User: The target is a bacterial RimI-like enzyme, annotated as a ribosomal protein S18 acetylase: MELKIRQAQENEIDVLLEFEQGIVAAERSYDETLKEGEFHYYDLLELIKSAEAEVLVAAIGNQIVGSGYAKIVDAKPYQKYAKYVHLGFMYVRPEYRGQGINKLILEALTNWAKEQKISEVRLQVYDQNESAKKAYSKAGFKPNLLEMRIEI
The starting design is a 64-residue minibinder: HEETIAEIVERKARETIREIREQGYSGNVYVMIPLPDGSLLLLQFKNESPEAPVITLPAVKLTR

This is the structural model for those sequences.
Amino acid sequence: MELKIRQAQENEIDVLLEFEQGIVAAERSYDETLKEGEFHYYDLLELIKSAEAEVLVAAIGNQIVGSGYAKIVDAKPYQKYAKYVHLGFMYVRPEYRGQGINKLILEALTNWAKEQKISEVRLQVYDQNESAKKAYSKAGFKPNLLEMRIEI
Amino acid sequence: HEETIAEIVERKARETIREIREQGYSGNVYVMIPLPDGSLLLLQFKNESPEAPVITLPAVKLTR
Repeated sequence: MELKIRQAQENEIDVLLEFEQGIVAAERSYDETLKEGEFHYYDLLELIKSAEAEVLVAAIGNQIVGSGYAKIVDAKPYQKYAKYVHLGFMYVRPEYRGQGINKLILEALTNWAKEQKISEVRLQVYDQNESAKKAYSKAGFKPNLLEMRIEI
Repeated sequence: HEETIAEIVERKARETIREIREQGYSGNVYVMIPLPDGSLLLLQFKNESPEAPVITLPAVKLTR
């Protein structure tokens, strides 16, 4: 098996935008407040260029099959560590799911965080997304804060 | 015959460096090799630009 995890290149933006739309589509079942129509969560080109972020792709041969990013974020002034790494943009093409690719992307991103000398890593997952919560718990993440909301 | 772990690492390093140069990659490239005990061996390569020398970092075993 020839799987590689590597930094995304700027000329791969169209595939990354496809992945972003795949994430949006999946998250509509969890978040009724998402706008209809096309929109973007991320400025992916900015993230690829940033020295404070790492955008990775998983590739099998010439095909990009998965994605994820790590981004350095300033913590609140009352928090113990000045900085943490936020993970996002985690996606694997449906036909490649269940093969541990997301875990490999996650391990590469946490290795990058260690190289930045940042030991705290955070992510957000929709509360109704039980499979993602299980996967991240298995990887050692612990729940922290729950966002609650109401429409009045 | 079957490759040793050291032979696999050497082959993967040559293949990866060649691909980096041919494709013009820069930044990080990770190759993960499953080991018989269920752990992963992480190989990491990086260069600052497509024309820069590829730096091979020491292999790291990922365990839980």
Where does it sit?

Model: Its first strand runs alongside the target's strand from Leu3 to Gln7, which is flanked by loop residues Met1, Glu2 and Gln9. The site also includes a target helical face bearing Leu104, Ala108, Asn111 and Glu115. All structures and binding effects here are computed, and however plausible, none is measured.

User: What does Asn28→Arg do in the binder's first strand?

Model: Predicted affinity decreases. Asn28 makes backbone hydrogen bonds with target Gln7 and also hydrogen-bonds to target Glu54. With arginine, the model cannot place the binder reliably, so the long side chain may fit poorly here. The starting design remains the current lead.

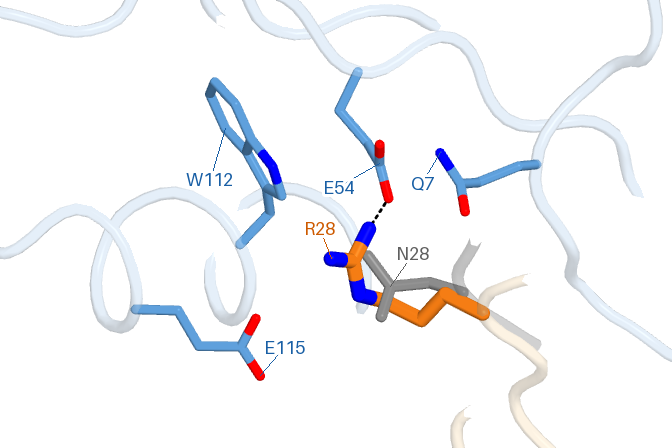
Asn28→Arg near Gln7, Glu54, Trp112 and Glu115, with the old side chain gray, the new one orange and target residues blue. These views use one predicted model apiece and draw its polar contacts as dashes; the text goes by what most predictions agree on, which may be fewer bonds.

User: And Gln44→Leu, in the second strand?

Model: Predicted binding is stronger, and this mutant becomes the current lead. Gln44 hydrogen-bonds to target Asn111 and Glu115, whereas leucine makes no lasting contact. The pose shifts: binder Asn28 leaves Gln7 and Glu54 for Glu115, binder Tyr30 gains a hydrogen bond to Asn111, and binder Gln23 gains one to target Gln9. Removing glutamine may free its partners for a better arrangement.

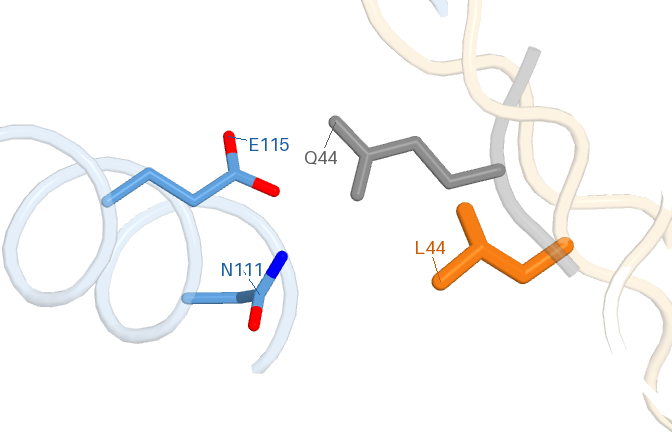
Gln44→Leu with target Asn111 and Glu115.

User: What about Tyr30→Leu, in the first strand?

Model: The mutant is far less likely to bind, by the model. Tyr30 pairs its backbone with target Ile5, rests against Ile5 and Ala108, and hydrogen-bonds to Asn111. Leucine is hydrophobic but lacks the ring and hydroxyl that probably link the target's strand and helix, and no dependable pose emerges.

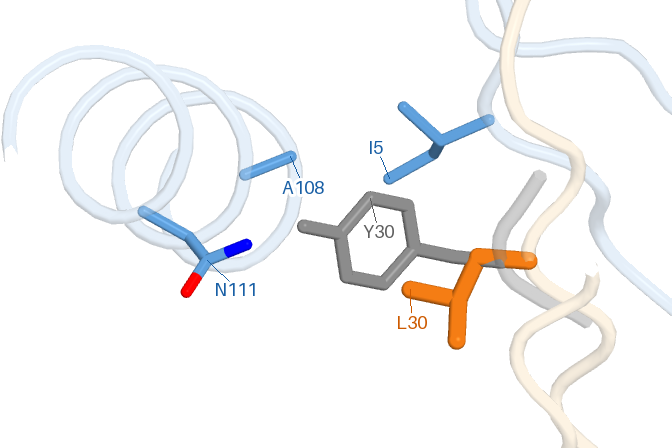
Tyr30→Leu, laid onto the current lead's pose, with target Ile5, Ala108 and Asn111.

User: How does Glu19→Thr fare in the first helix?

Model: It is expected to reduce affinity. Glu19 lies against target Lys4 and forms a salt bridge with it, while the short, neutral threonine loses touch with the target. Elsewhere, binder Ser26 gains a hydrogen bond to target Gln7, but binder Glu15 approaches the like-charged target Glu2. The lost charge pair is a likely cause.

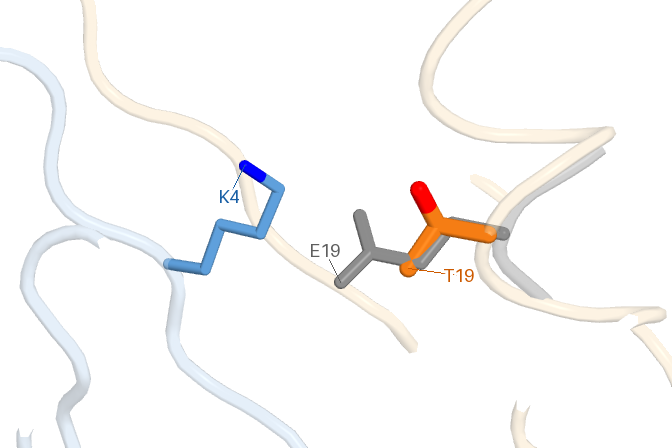
Glu19→Thr with target Lys4.

User: What happens with Ile33→Asn, in the first strand?

Model: Predicted affinity decreases sharply. Ile33 sits against target Glu2, and with asparagine the binder's placement becomes uncertain. That modest contact hardly explains so large a drop. Isoleucine suits strands much better than asparagine does, so it may also support the binder's own fold.

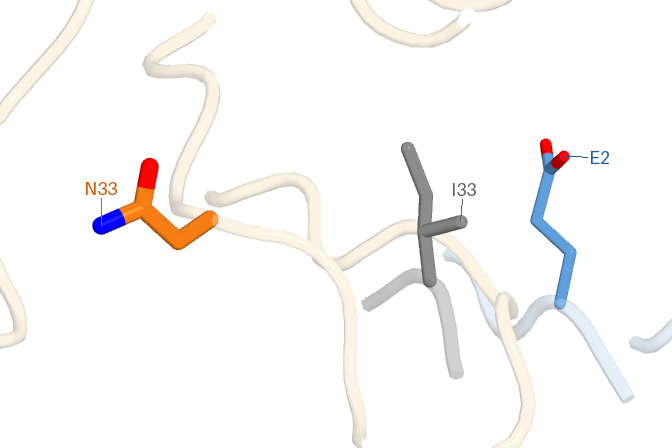
Ile33→Asn, laid onto the current lead's pose, with target Glu2.

User: Suppose Ser26→Ala, in a loop, comes with Lys46→Asp, in the second strand?

Model: Predicted binding is much weaker. Ser26 only grazes target Gln7, but Lys46 forms a salt bridge with target Glu115, and the mutant has no reliable pose. Aspartate would replace that attraction with repulsion, which makes it the likelier culprit, though the swaps are not tested separately.

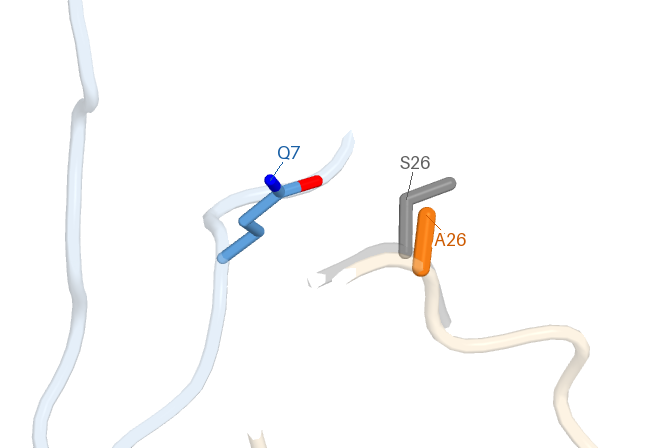
Ser26→Ala with target Gln7.

User: What does Tyr30→Asn give?

Model: By the model, binding becomes far less likely. No trustworthy pose is found. Asparagine can form hydrogen bonds, but it is probably too short and polar to cover target Ile5 and Ala108 while reaching Asn111, as tyrosine does.

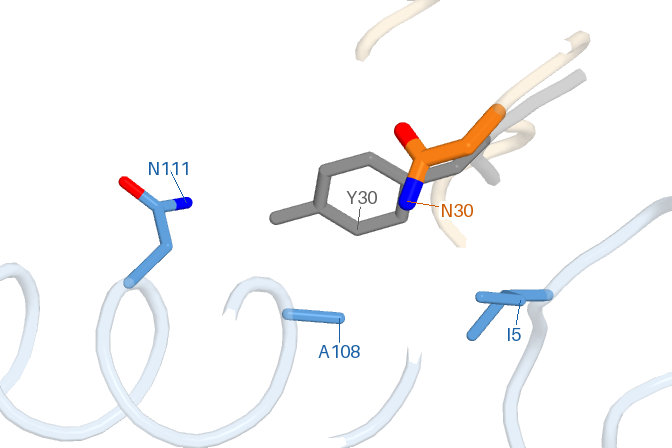
Tyr30→Asn, laid onto the current lead's pose, with target Ile5, Ala108 and Asn111.

User: And Tyr30→Asp with Pro34→Tyr, both in the first strand?

Model: The pair is expected to reduce affinity greatly. The model again fails to settle on a pose. Aspartate would put a charge beside nonpolar target Ile5 and Ala108, while the other swap replaces a proline that touches target Met1. Losing Tyr30 could suffice, judging by the single swaps there, so the effect of Tyr34 is unknown.

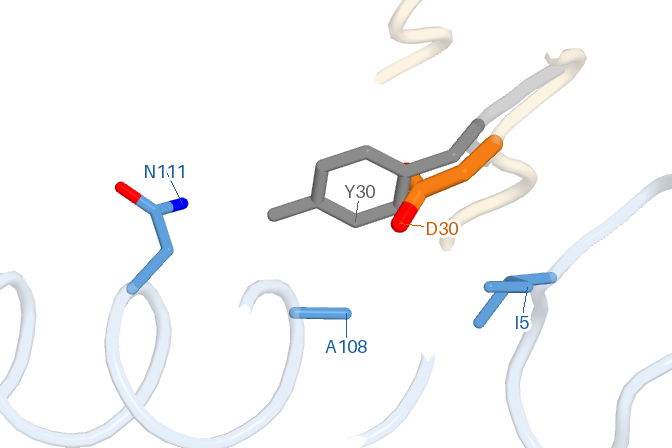
Tyr30→Asp, laid onto the current lead's pose, with target Ile5, Ala108 and Asn111.

User: How about Lys12→Met in the first helix, with Met32→Tyr in the first strand?

Model: Predicted affinity increases, and both swaps enter the current lead. Tyr32 keeps methionine's backbone pairing with target Leu3 and its contacts with Leu3 and Leu104, and adds target Ile5. Met12 still touches target Glu2 but cannot keep lysine's salt bridge, and binder Glu19 loses its close packing with target Lys4. The ring plausibly fills the hydrophobic patch better, though neither swap is isolated.

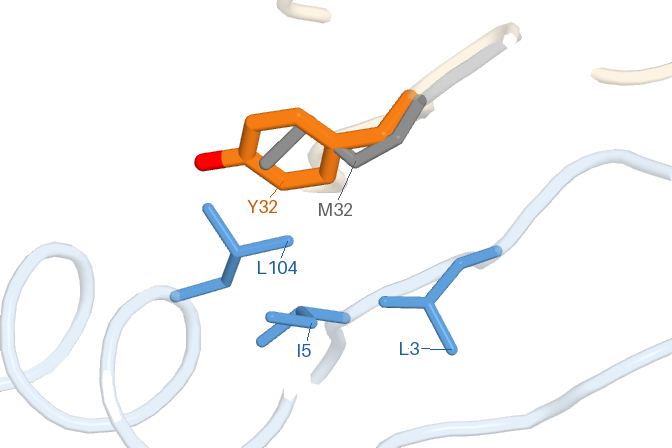
Met32→Tyr with target Leu3, Ile5 and Leu104.

User: What does Glu19→Met do?

Model: This mutant is less likely to bind, by the model. Methionine lies along target Lys4 and Arg6 but gives up glutamate's salt bridge to Lys4. Together with the threonine result, this suggests that negative charge matters more here than extra nonpolar contact.

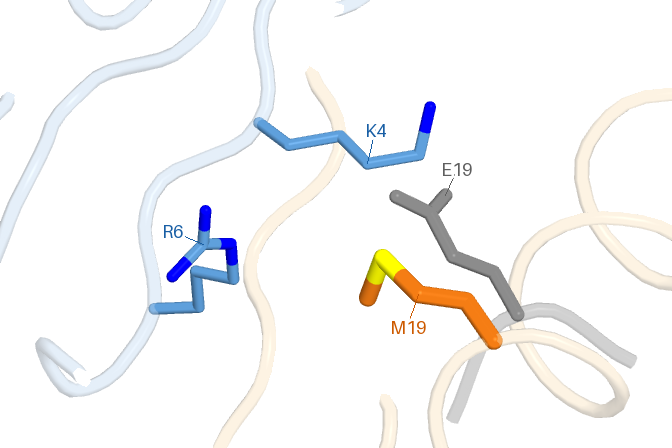
Glu19→Met with target Lys4 and Arg6.

User: And Met12→Lys together with Tyr25→Trp, in the loop before the first strand?

Model: Predicted binding is stronger, so the current lead takes both. Lys12 restores the salt bridge with target Glu2. Trp25 loses tyrosine's hydrogen bond to target Arg6, but its broader ring spreads over Lys4 as well as Arg6 and Gln9. Binder Glu19 also nestles against Lys4 again. Either swap, or both, could account for the gain.

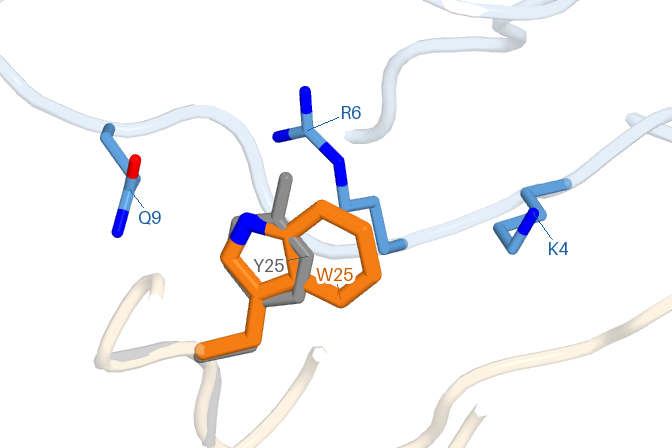
Tyr25→Trp with target Lys4, Arg6 and Gln9.

User: What about Glu2→Pro, in the loop at the binder's own N-terminus?

Model: Predicted affinity is essentially unchanged. Neither side chain engages the target consistently, which probably explains the tolerance. The current lead keeps its glutamate.

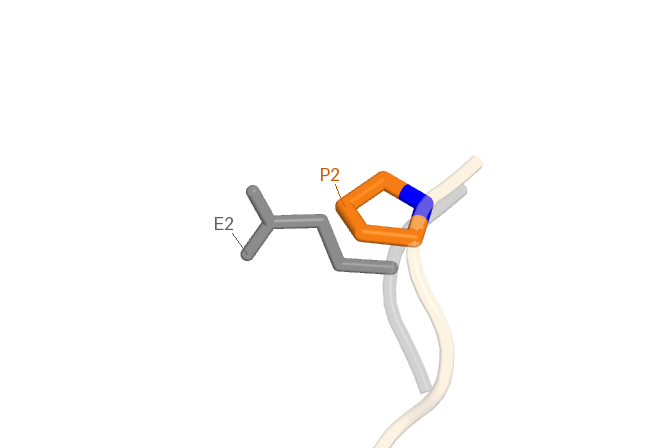
Binder Glu2→Pro, with no target residue near enough to draw.

User: How do Gly27→Phe, in the loop, and Tyr32→Val fare together?

Model: The model makes this mutant far less likely to bind. Gly27 just brushes target Gln7, while Tyr32 covers target Leu3, Ile5 and Leu104, and the mutant has no convincing pose. Phenylalanine might crowd the loop, or valine might leave the patch underfilled, but the two effects cannot be separated.

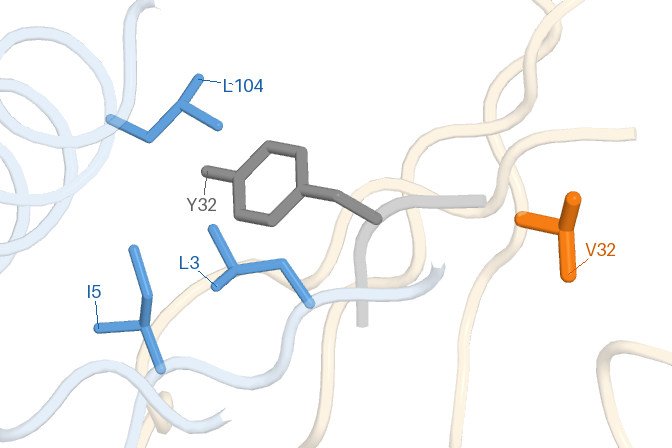
Tyr32→Val, laid onto the current lead's pose, with target Leu3, Ile5 and Leu104.

User: And Tyr32→Ile with Arg64→Glu, at the binder's C-terminus?

Model: Predicted affinity decreases steeply. Yet Ile32 keeps the backbone pairing and touches the same target residues as tyrosine, and neither residue at position 64 holds a contact. Binder Leu62 gains contact with target Leu104, while binder Glu15 nears the like-charged target Glu2. These changes do not readily explain the size of the loss, though a poorer fit at position 32 or the added negative charge might contribute.

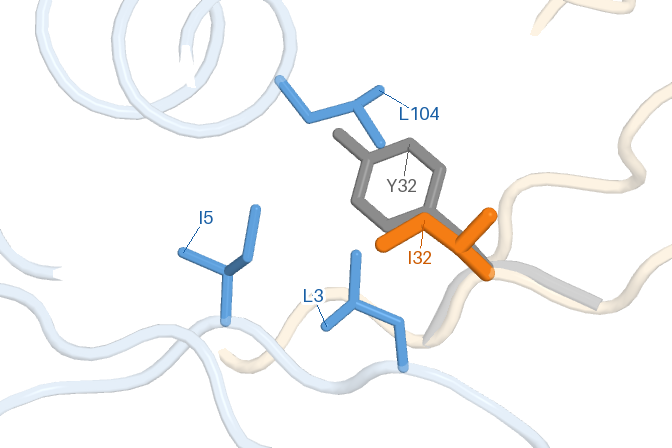
Tyr32→Ile with target Leu3, Ile5 and Leu104.

User: What does Asn47→Arg do, in the loop after the second strand?

Model: It is expected to enhance affinity, and Arg47 joins the current lead. Neither asparagine nor arginine has a persistent contact with the target, so the contacts leave this gain unexplained.

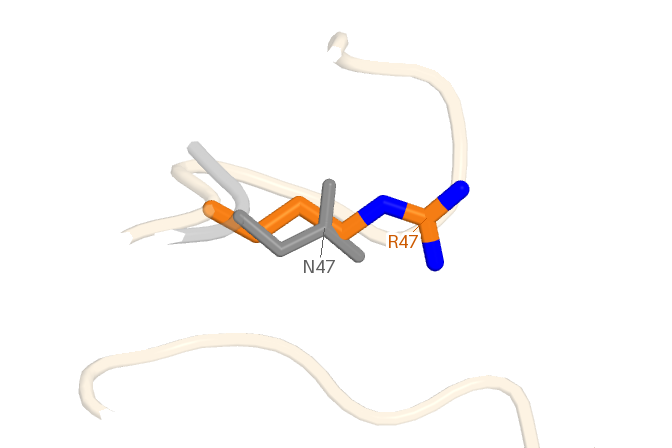
Asn47→Arg, with no target residue near enough to draw.

User: And Gln23→Lys, in the first helix?

Model: Predicted binding stays about the same. By this stage Gln23 no longer holds its hydrogen bond to target Gln9, and lysine finds no regular partner either. The current lead keeps Gln23.

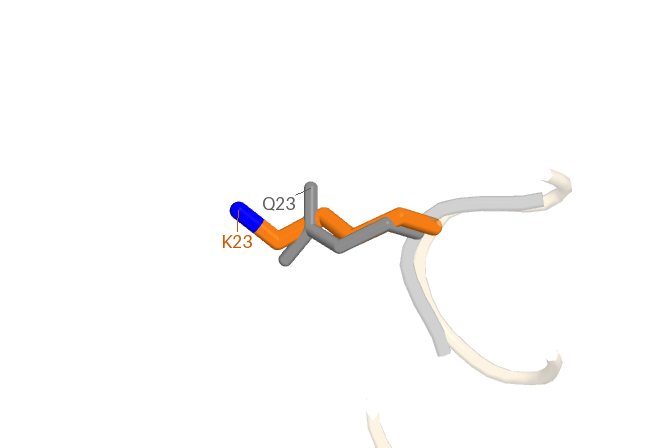
Gln23→Lys, with no target residue near enough to draw.

User: Which design comes out best overall?

Model: The current lead, which carries Tyr25→Trp, Met32→Tyr, Gln44→Leu and Asn47→Arg, with Lys12 restored. Its predicted binding is much stronger than the starting design's, and its interface is modelled with confidence.

Its sequence is: HEETIAEIVERKARETIREIREQGWSGNVYVYIPLPDGSLLLLLFKRESPEAPVITLPAVKLTR

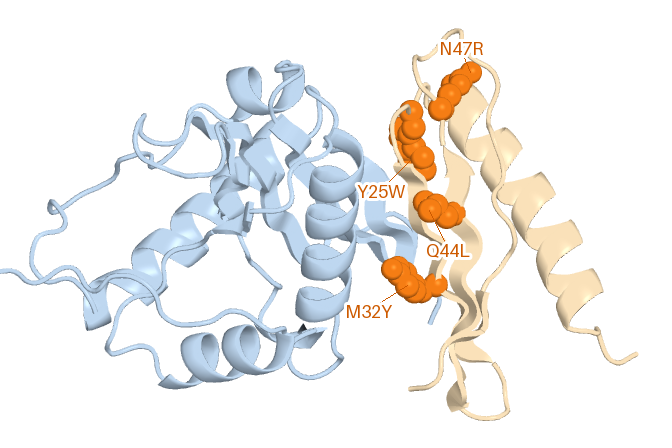
The whole final complex, with the target pale blue, the binder pale orange and side chains that differ from the start as orange spheres.

User: So what does this target want from a binder?

Model: The predictions favor a strand that pairs with the target's first strand, with binder Tyr30 opposite Ile5 and Tyr32 opposite Leu3. Tyr30 has the clearest support, offering a ring for target Ile5 and Ala108 and a hydrogen bond to Asn111. Tyr32 covers the hydrophobic patch that includes target Leu104, though its evidence comes from paired swaps. Binder Val29, Val31, Ile33 and Pro34 add nonpolar contact along the strand.

Around that core, the favored design matches charges: binder Glu19 with target Lys4, Lys12 with Glu2, and Lys46 with Glu115. It has a broad aromatic at position 25 over target Lys4, Arg6 and Gln9, and a compact, polar Asn28 bonded to Glu115. Leu44 and Arg47 are also favored, without direct contacts.

The predictions argue against smaller side chains at position 30, neutral ones at 19, asparagine at 33 and, at least in the starting pose, arginine at 28. More tentatively, because those swaps come in pairs, they disfavor valine or isoleucine at 32 and an acid at 46.